# Redesigning a nanobody against a Bacillus sigma-70 region 2 protein

The target was an RNA polymerase sigma-70 region 2 domain-containing protein from Bacillus.

Target sequence: MIRVKDIEIVEGLRKQDMLALHTAIDRYGDLIYKVVHSVLDTAHSKVLVDECVDDILLIVWYNISSYDEKRGKFRNWLISVAKFKAIDYKRKSNKVYQLQEFQQKIYVEGKNVNLTKYEGILSVNIFWEF

Starting nanobody, numbered sequentially along the chain: QVQLQESGGGLVQAGGSLRLSCAASGGTSFIKLMAWFRQAPGKAREFAAGINVRSGSTDYEDSVKGRFTISRDNAKNTMYLQMNSLKPEDTAVYYCAANVNFLGSGSFRESNFYYWGKGTQVTVSS

The two are predicted to dock like this:
């Protein structure tokens, strides 16, 4: 049995080759779903799970440049991306009614913090700490 | 990996009806679009009908509008094509196709479909 190596999948994704995306889904799609389900348990709707999986695949497609083979295996990077997004989705679903109180505290402390910008930058870097 | 199996093709007299089925298995949670394409003898394969699995939205090639109806049973992961008022021009191999493209294309262009069935023959006699 001869399998396309992960490095070939990564190289194809860097060139935005759709065949590489389909190969990644065929090989790692069940893993992505398992990771998302382990965080977003059966209490979350199928629609929310599907949206989370879509976001994970969008990150893989548009942020593959942040993956570095020298820092770890592609599979492990993919698990980290999936965990991060699933945790993010879980926090959003649990925090709706408390969100304004925490945001007000951040702004009242005299910090004009651009949380969206910092979170975006941190999200890309965090994928490597796992 | 997604696998597709067509059934329901056959020989029918003009004016008659057929119902095609396409059973999907393996990785079906990733399917966004399903479609029927057809290829008449000596011609290029062309889009016939398509369905967005999440929204239920459908689209049809102009020559089949009003005669063909696409539908899906989500519980069985099976897509259907009801073909009524069949004409000899409908004679073709009918292929089931699926895509898992998450990049925003709702288009039923052939190049957007990665997964294909083997096809089922439909023959409409005069």
């Amino acid at each position: 049995m001869i399998r396309v190596k992960d490095i070939e999948i990564v190289e194809g994704l860097r060139k935005q080759d759709m065949l590489a995306l389909h190969t990644a889904i065929d090989r790692y799609g069940d893993l992505i779903y398992k990771v998302v389900h382990s965080v977003l348990d059966t209490a979350h709707s199928k629609v929310l799970v599907d949206e989370c999986v879509d976001d994970i695949l969008l990150i893989v497609w548009y942020n593959i440049s942040s993956y570095d083979e020298k820092r770890g295996k592609f599979r492990n990077w993919l698990i980290s991306v999936a965990k991060f997004k699933a945790i993010d989705y879980k926090r959003k679903s649990n925090k709706v009614y408390q969100l304004q109180e925490f945001q007000q505290k951040i702004y009242v402390e005299g910090k004009n913090v651009n949380l969206t910008k910092y979170e975006g930058i941190l999200s890309v870097n965090i994928f490597w700490e796992f | 990996q997604v696998q597709l199996q067509e059934s329901g093709g056959g020989l029918v007299q003009a004016g008659g009806s057929l119902r095609l089925s396409c059973a999907a298995s393996g990785g079906t949670s990733f399917i966004k679009l399903m479609a029927w394409f057809r290829q008449a003898p000596g011609k290029a394969r062309e889009f016939a009908a398509g369905i967005n699995v999440r929204s239920g939205s459908t689209d049809y090639e102009d020559s089949v509008k009003g005669r063909f109806t696409i539908s899906r049973d989500n519980a069985k992961n099976t897509m259907y094509l009801q073909m009524n008022s069949l004409k000899p021009e409908d004679t073709a191999v009918y292929y089931c196709a699926a895509n898992v493209n998450f990049l925003g294309s709702g288009s039923f262009r052939e190049s957007n479909f990665y997964y294909w069935g083997k096809g089922t023959q439909v023959t409409v006699s005069s």

All structures here were predicted, and every binding outcome was computed from them rather than measured.

1. Once the nanobody had valine in place of Phe30, asparagine in place of Lys32 and phenylalanine in place of Tyr114, its predicted interaction with the target was undermined. Phe30 had rested against the target's Ile25, Gly29, Tyr33, Val53 and Leu57, Lys32 had formed a salt bridge with target Asp54, and Tyr114 had touched target Leu19 and His22. The mutant could not be placed reliably, so lost bulk and charge were only plausible causes.

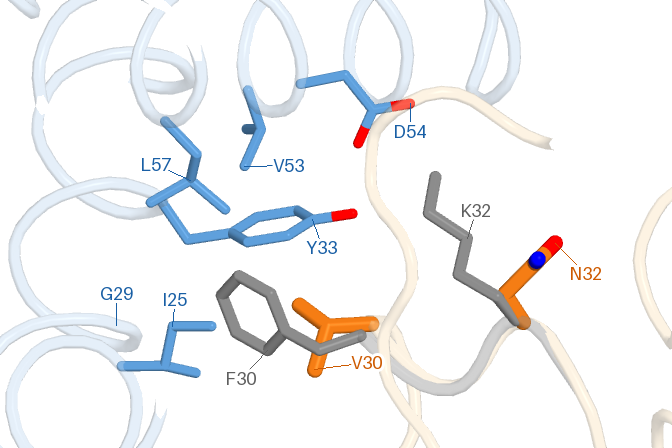
Valine in place of Phe30 and asparagine in place of Lys32, overlaid on the parent pose near target Ile25, Tyr33 and Asp54, with old side chains gray, new ones orange and target residues blue. Each close-up shows one of several predicted models, with close polar atoms joined by dashes; some don't hold up in repeat predictions, and the text doesn't count them.

2. Introducing lysine in place of Phe30, isoleucine in place of Leu103 and threonine in place of Tyr114 lowered the binder's predicted affinity. In the parent sequence, Leu103 of the CDR3 loop had leaned on the target's Met18, Trp61 and Tyr62. No dependable binding geometry emerged. A charged lysine may have suited Phe30's largely nonpolar site poorly, but its effect could not be separated from the others.

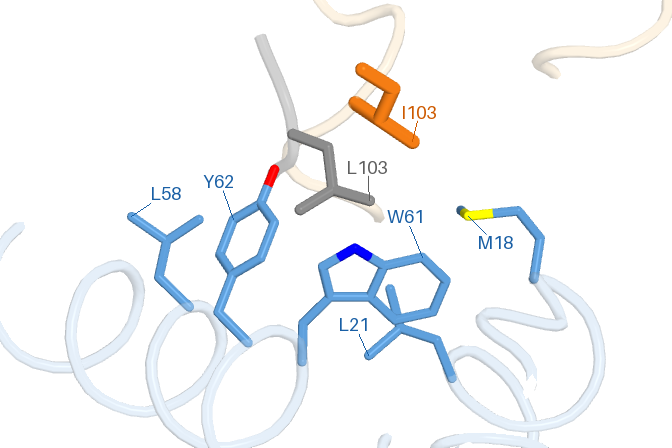
Isoleucine in place of Leu103, overlaid on the parent pose near target Met18, Trp61 and Tyr62.

3. In the mutant with valine in place of Phe30, asparagine in place of Phe102 and proline in place of Tyr115, the binder's modelled hold was weaker. Phe102 had met the target's Ile25, Asp54 and Leu57, while Tyr115 had touched target His22 and hydrogen-bonded to Asp26. Removing these aromatic rings probably cost packing surface, although the model was too uncertain to show new contacts.

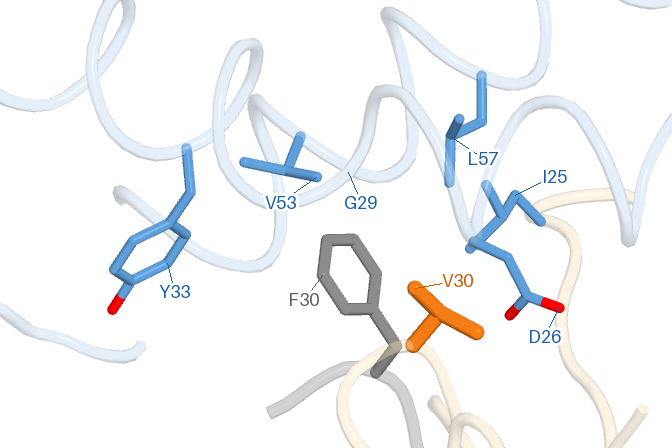
Valine in place of Phe30, with target Ile25, Tyr33, Val53 and Leu57.

4. Once arginine stood in place of Ser29, tyrosine in place of Val100 and isoleucine in place of Leu103, the predicted interaction was greatly strengthened. In CDR1, Arg29 kept serine's contact with target Tyr33 and added a salt bridge to Asp30. In CDR3, Val100 had only grazed the target's His22 and Ile25, whereas the larger Tyr100 packed against both, with a backbone hydrogen bond to His22 and another hydrogen bond to Asp26. Ile103 touched target Met18 and Trp61 but not Tyr62, and the binder's Phe30 lost touch with target Tyr33 and Leu57. The gains at 29 and 100 plausibly outweighed the losses, and this mutant became the parent sequence.

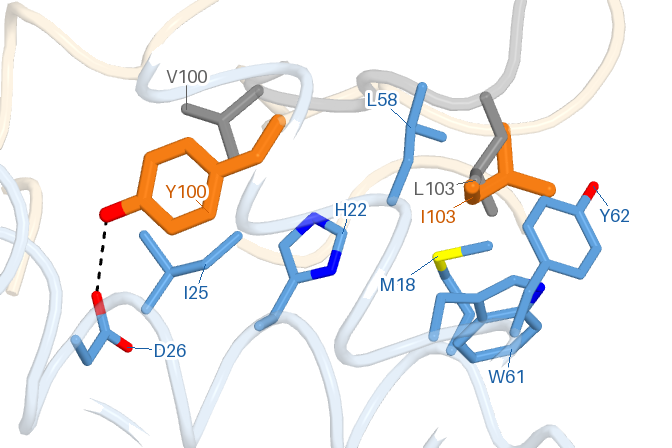
Isoleucine in place of Leu103 and tyrosine in place of Val100, with target Met18, His22, Ile25, Asp26 and Trp61.

5. Introducing lysine in place of Arg54, methionine in place of Phe102 and phenylalanine in place of Tyr114 raised the computed affinity. The binder's Lys54, in CDR2, gave up arginine's salt bridge to target Asp54. Met102 left target Ile25, kept Asp54 and Leu57, and reached Leu21 and Leu58, perhaps because a flexible side chain fitted among the leucines more easily than a ring. Phe114 retained tyrosine's contacts with target Met18, Leu19 and His22, suggesting that the hydroxyl was dispensable. All three substitutions were carried forward.

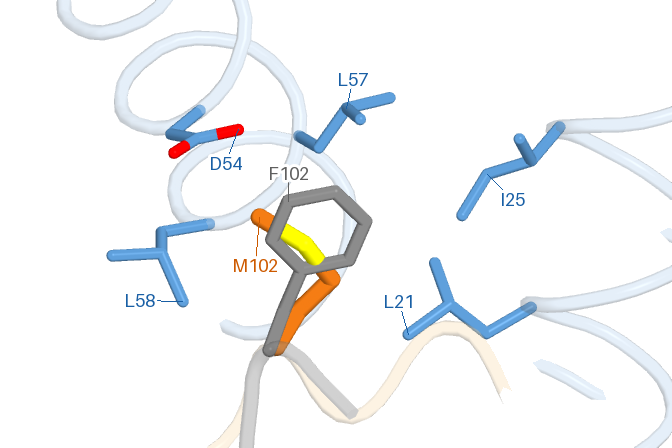
Methionine in place of Phe102, with target Leu21, Ile25, Asp54, Leu57 and Leu58.

6. In the mutant with aspartate in place of Tyr100, alanine in place of Met102 and leucine in place of Ile103, the predicted hold was much weaker. Asp100 still met target His22 and Ile25 but lost the hydrogen bond to Asp26, whose negative charge may have repelled it. Ala102 made no lasting contact. Ile103 had covered target Met18, Trp61 and Tyr62 in this parent, while Leu103 met Leu21, Leu58 and Trp61. Any of these changes could have contributed.

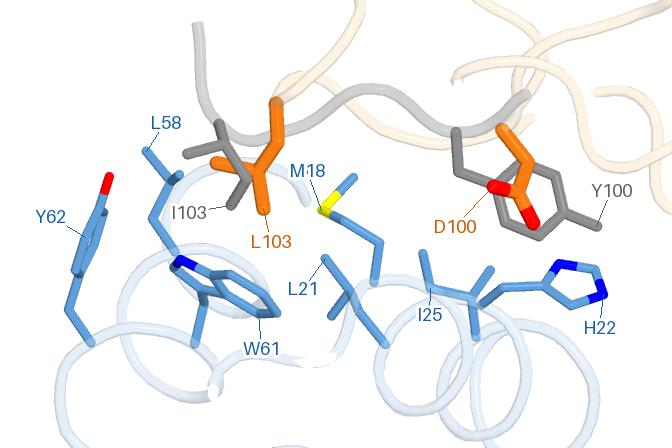
Leucine in place of Ile103 and aspartate in place of Tyr100, with target Met18, His22, Ile25 and Trp61.

7. Once lysine was put in place of Tyr100, tryptophan in place of Ile103 and glycine in place of Phe114, the modelled interaction was severely undermined. The mutant had no trustworthy pose from which to read contacts. Glycine removed the ring that had covered target Met18, Leu19 and His22, lysine may have packed less well than tyrosine, and tryptophan may have been too bulky.

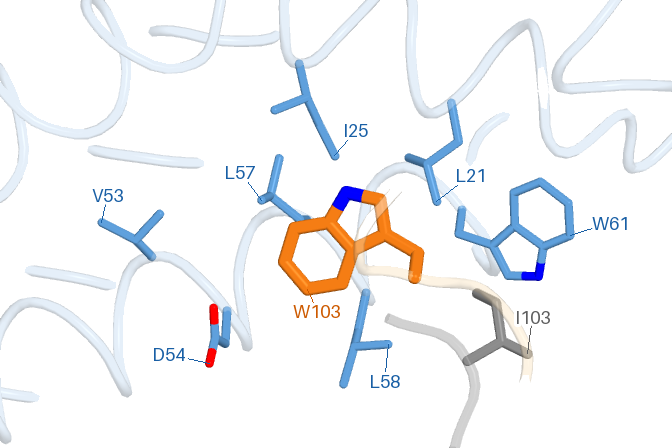
Tryptophan in place of Ile103, overlaid on the parent pose near target Leu21, Leu57, Leu58 and Trp61.

8. Introducing serine in place of Asn99 raised the binder's predicted affinity. Asparagine at this CDR3 position had only brushed target His22, but serine hydrogen-bonded to it, suggesting that the shorter side chain put its hydroxyl at a suitable distance. Nearby, the binder's Asn101 gained contact with target Met18, while Met102 drew away from target Leu21 and Asp54. Ser99 joined the parent sequence.

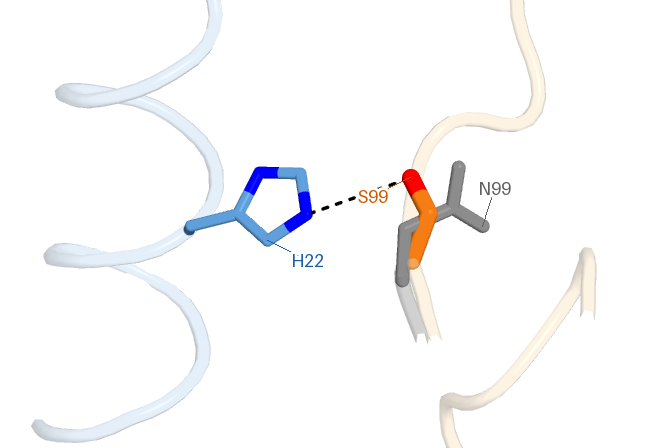
Serine in place of Asn99, with target His22.

9. In the mutant with arginine in place of Ser99, the computed hold was far weaker. The hydrogen bond to target His22 disappeared, leaving only a glancing contact. Neighboring binder residues gained some packing, but Met102 lost target Leu57 and Leu58, and Ile103 lost target Tyr62. The long, charged side chain seemed to disturb how the loop sat.

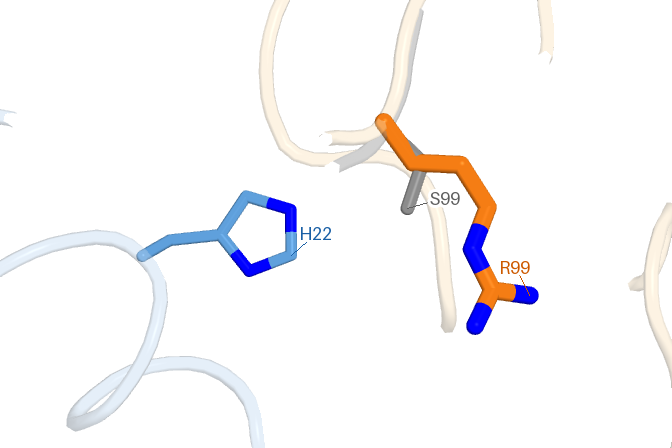
Arginine in place of Ser99, with target His22.

10. Once arginine stood in place of Lys32, the predicted interaction was weakened. Both side chains formed a salt bridge from CDR1 to target Asp54, and the only other difference was added packing between the binder's Tyr100 and target Asp26. The contacts did not explain the decline.

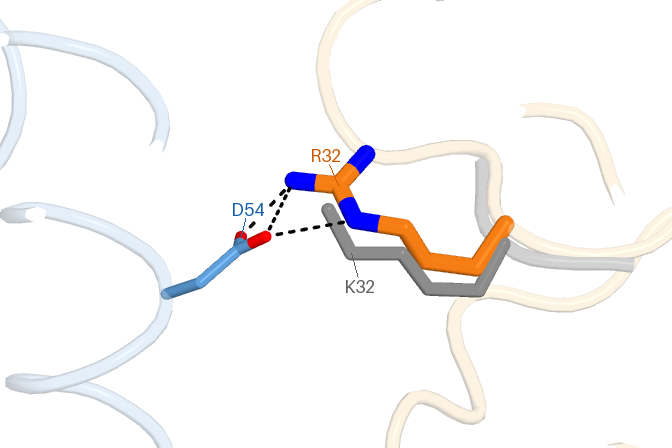
Arginine in place of Lys32, with target Asp54.

11. Introducing phenylalanine in place of Arg29, phenylalanine in place of Asn101 and tyrosine in place of Ile103 sharply lowered the expected affinity. In this parent, Arg29 had both packed against and hydrogen-bonded to target Tyr33. Phe29 kept the packing and reached target Asp50 and Val53, but lost the bond. Phe101 spread from target Met18 onto Leu21 and Trp61, and the binder's Lys54 formed a salt bridge with target Asp54. However, Tyr103 found no stable contact, and Met102 lost target Leu57 and Leu58. The new rings may have displaced more useful interactions than they supplied.

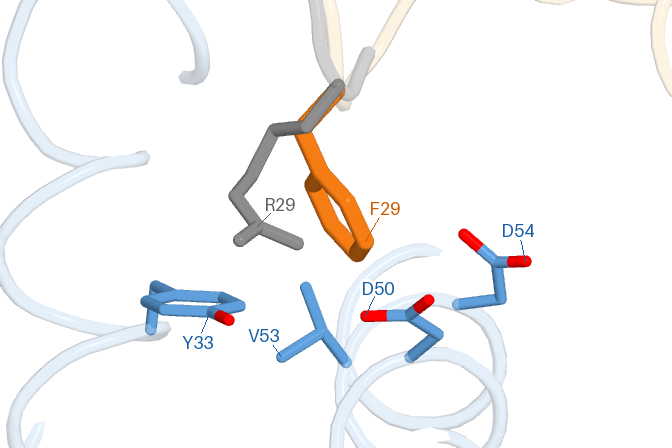
Phenylalanine in place of Arg29, with target Tyr33, Asp50, Val53 and Asp54.

12. In the mutant with serine in place of Arg29, the modelled hold was much weaker. Serine, the starting residue here, still touched target Tyr33 but made no hydrogen bond to it, and renewed packing of the binder's Phe30 on that tyrosine did not compensate. This single reversal showed that Arg29 mattered in its own right, possibly through its reach, hydrogen bonding or charge.

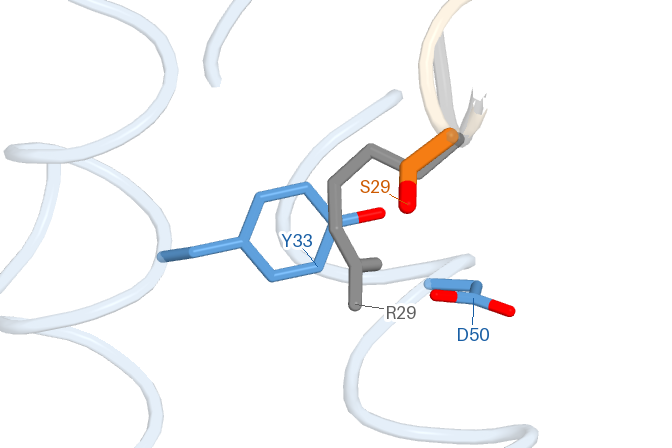
Serine in place of Arg29, with target Tyr33 and Asp50.

13. Once CDR3 had glutamine in place of Tyr100, isoleucine in place of Asn101 and serine in place of Asn112, the predicted interaction was badly undermined. Gln100 kept target Ile25 and the hydrogen bond to Asp26 but let go of His22. Ile101 added target Leu21 and His22, while Ser112 lost asparagine's faint contact with that histidine. The binder's Ser99 also lost its hydrogen bond, and Met102 left target Leu57 and Leu58. Keeping the bond to Asp26 was apparently not enough to keep the loop seated.

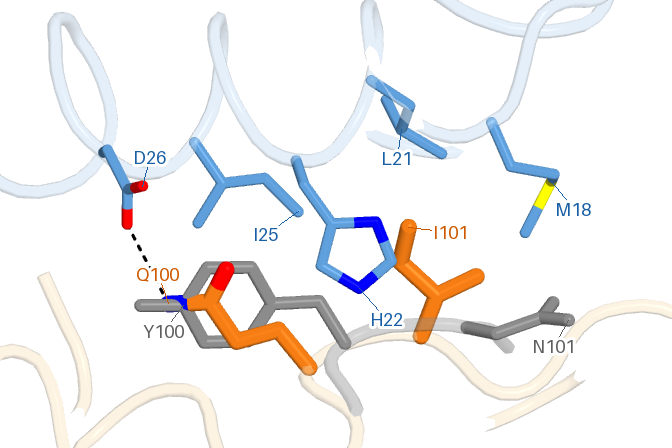
Glutamine in place of Tyr100 and isoleucine in place of Asn101, with target Met18, Leu21, His22, Ile25 and Asp26.

14. Introducing leucine in place of Arg29 greatly lowered the computed affinity. Like serine and phenylalanine, leucine lay against target Tyr33 without hydrogen-bonding to it. Nonpolar bulk therefore seemed a poor replacement for arginine's charged, hydrogen-donating tip near an acidic part of the target.

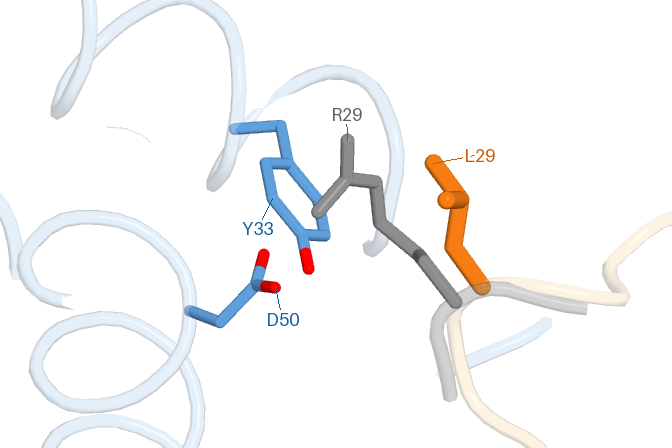
Leucine in place of Arg29, with target Tyr33 and Asp50.

15. In the mutant with histidine in place of Lys32, the predicted hold was essentially unchanged. A hydrogen bond to target Asp54 replaced the salt bridge. Since arginine had kept the bridge and fared worse, fit may have mattered more here than a full positive charge. The parent sequence retained lysine.

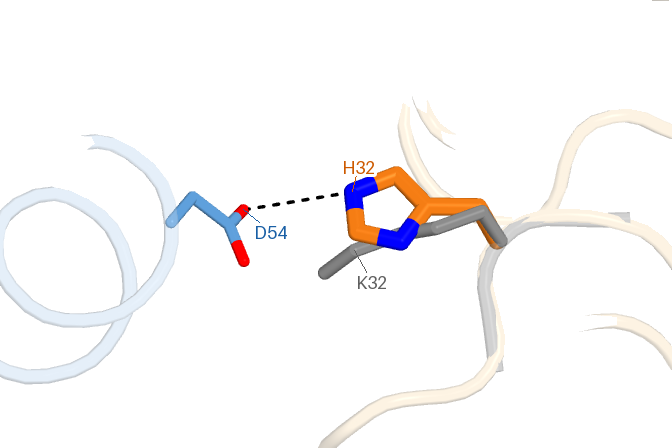
Histidine in place of Lys32, with target Asp54.

The best design overall was mutant 8, which carried Arg29, Lys54, Ser99, Tyr100, Met102, Ile103 and Phe114. It was predicted to bind far better than the starting nanobody, with a confidently modelled interface.

Final sequence: QVQLQESGGGLVQAGGSLRLSCAASGGTRFIKLMAWFRQAPGKAREFAAGINVKSGSTDYEDSVKGRFTISRDNAKNTMYLQMNSLKPEDTAVYYCAASYNMIGSGSFRESNFFYWGKGTQVTVSS

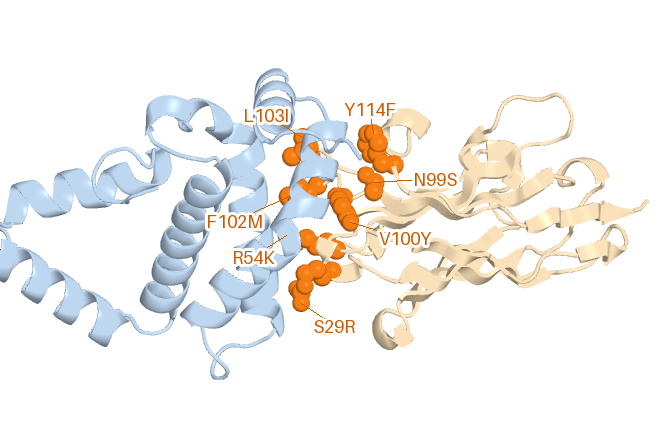
The final complex, with the target pale blue, the binder pale orange and side chains that differ from the start as orange spheres.

Against this target, the predictions favored a CDR3 that combined hydrogen bonding with nonpolar packing. Around the target's His22 and Asp26, that meant a small hydroxyl side chain at binder position 99 and tyrosines at 100 and 115. On the hydrophobic helical surface, it meant flexible Met102 against target Leu57 and Leu58, branched Ile103 against target Met18, Trp61 and Tyr62, and an aromatic ring at 114 against target Met18, Leu19 and His22. Of these positions, only 99 was tested alone.

In CDR1, the predictions favored arginine at 29 beside target Tyr33, and lysine or histidine at 32 facing target Asp54. Phe30 supplied packing against target Ile25, Gly29 and Val53. The clearest things to avoid were serine or leucine at 29 and arginine at 32 or 99. More tentatively, the combined mutants argued against replacing Phe30 or Tyr100, shrinking the side chains at 102 or 114, and putting a large ring at 103.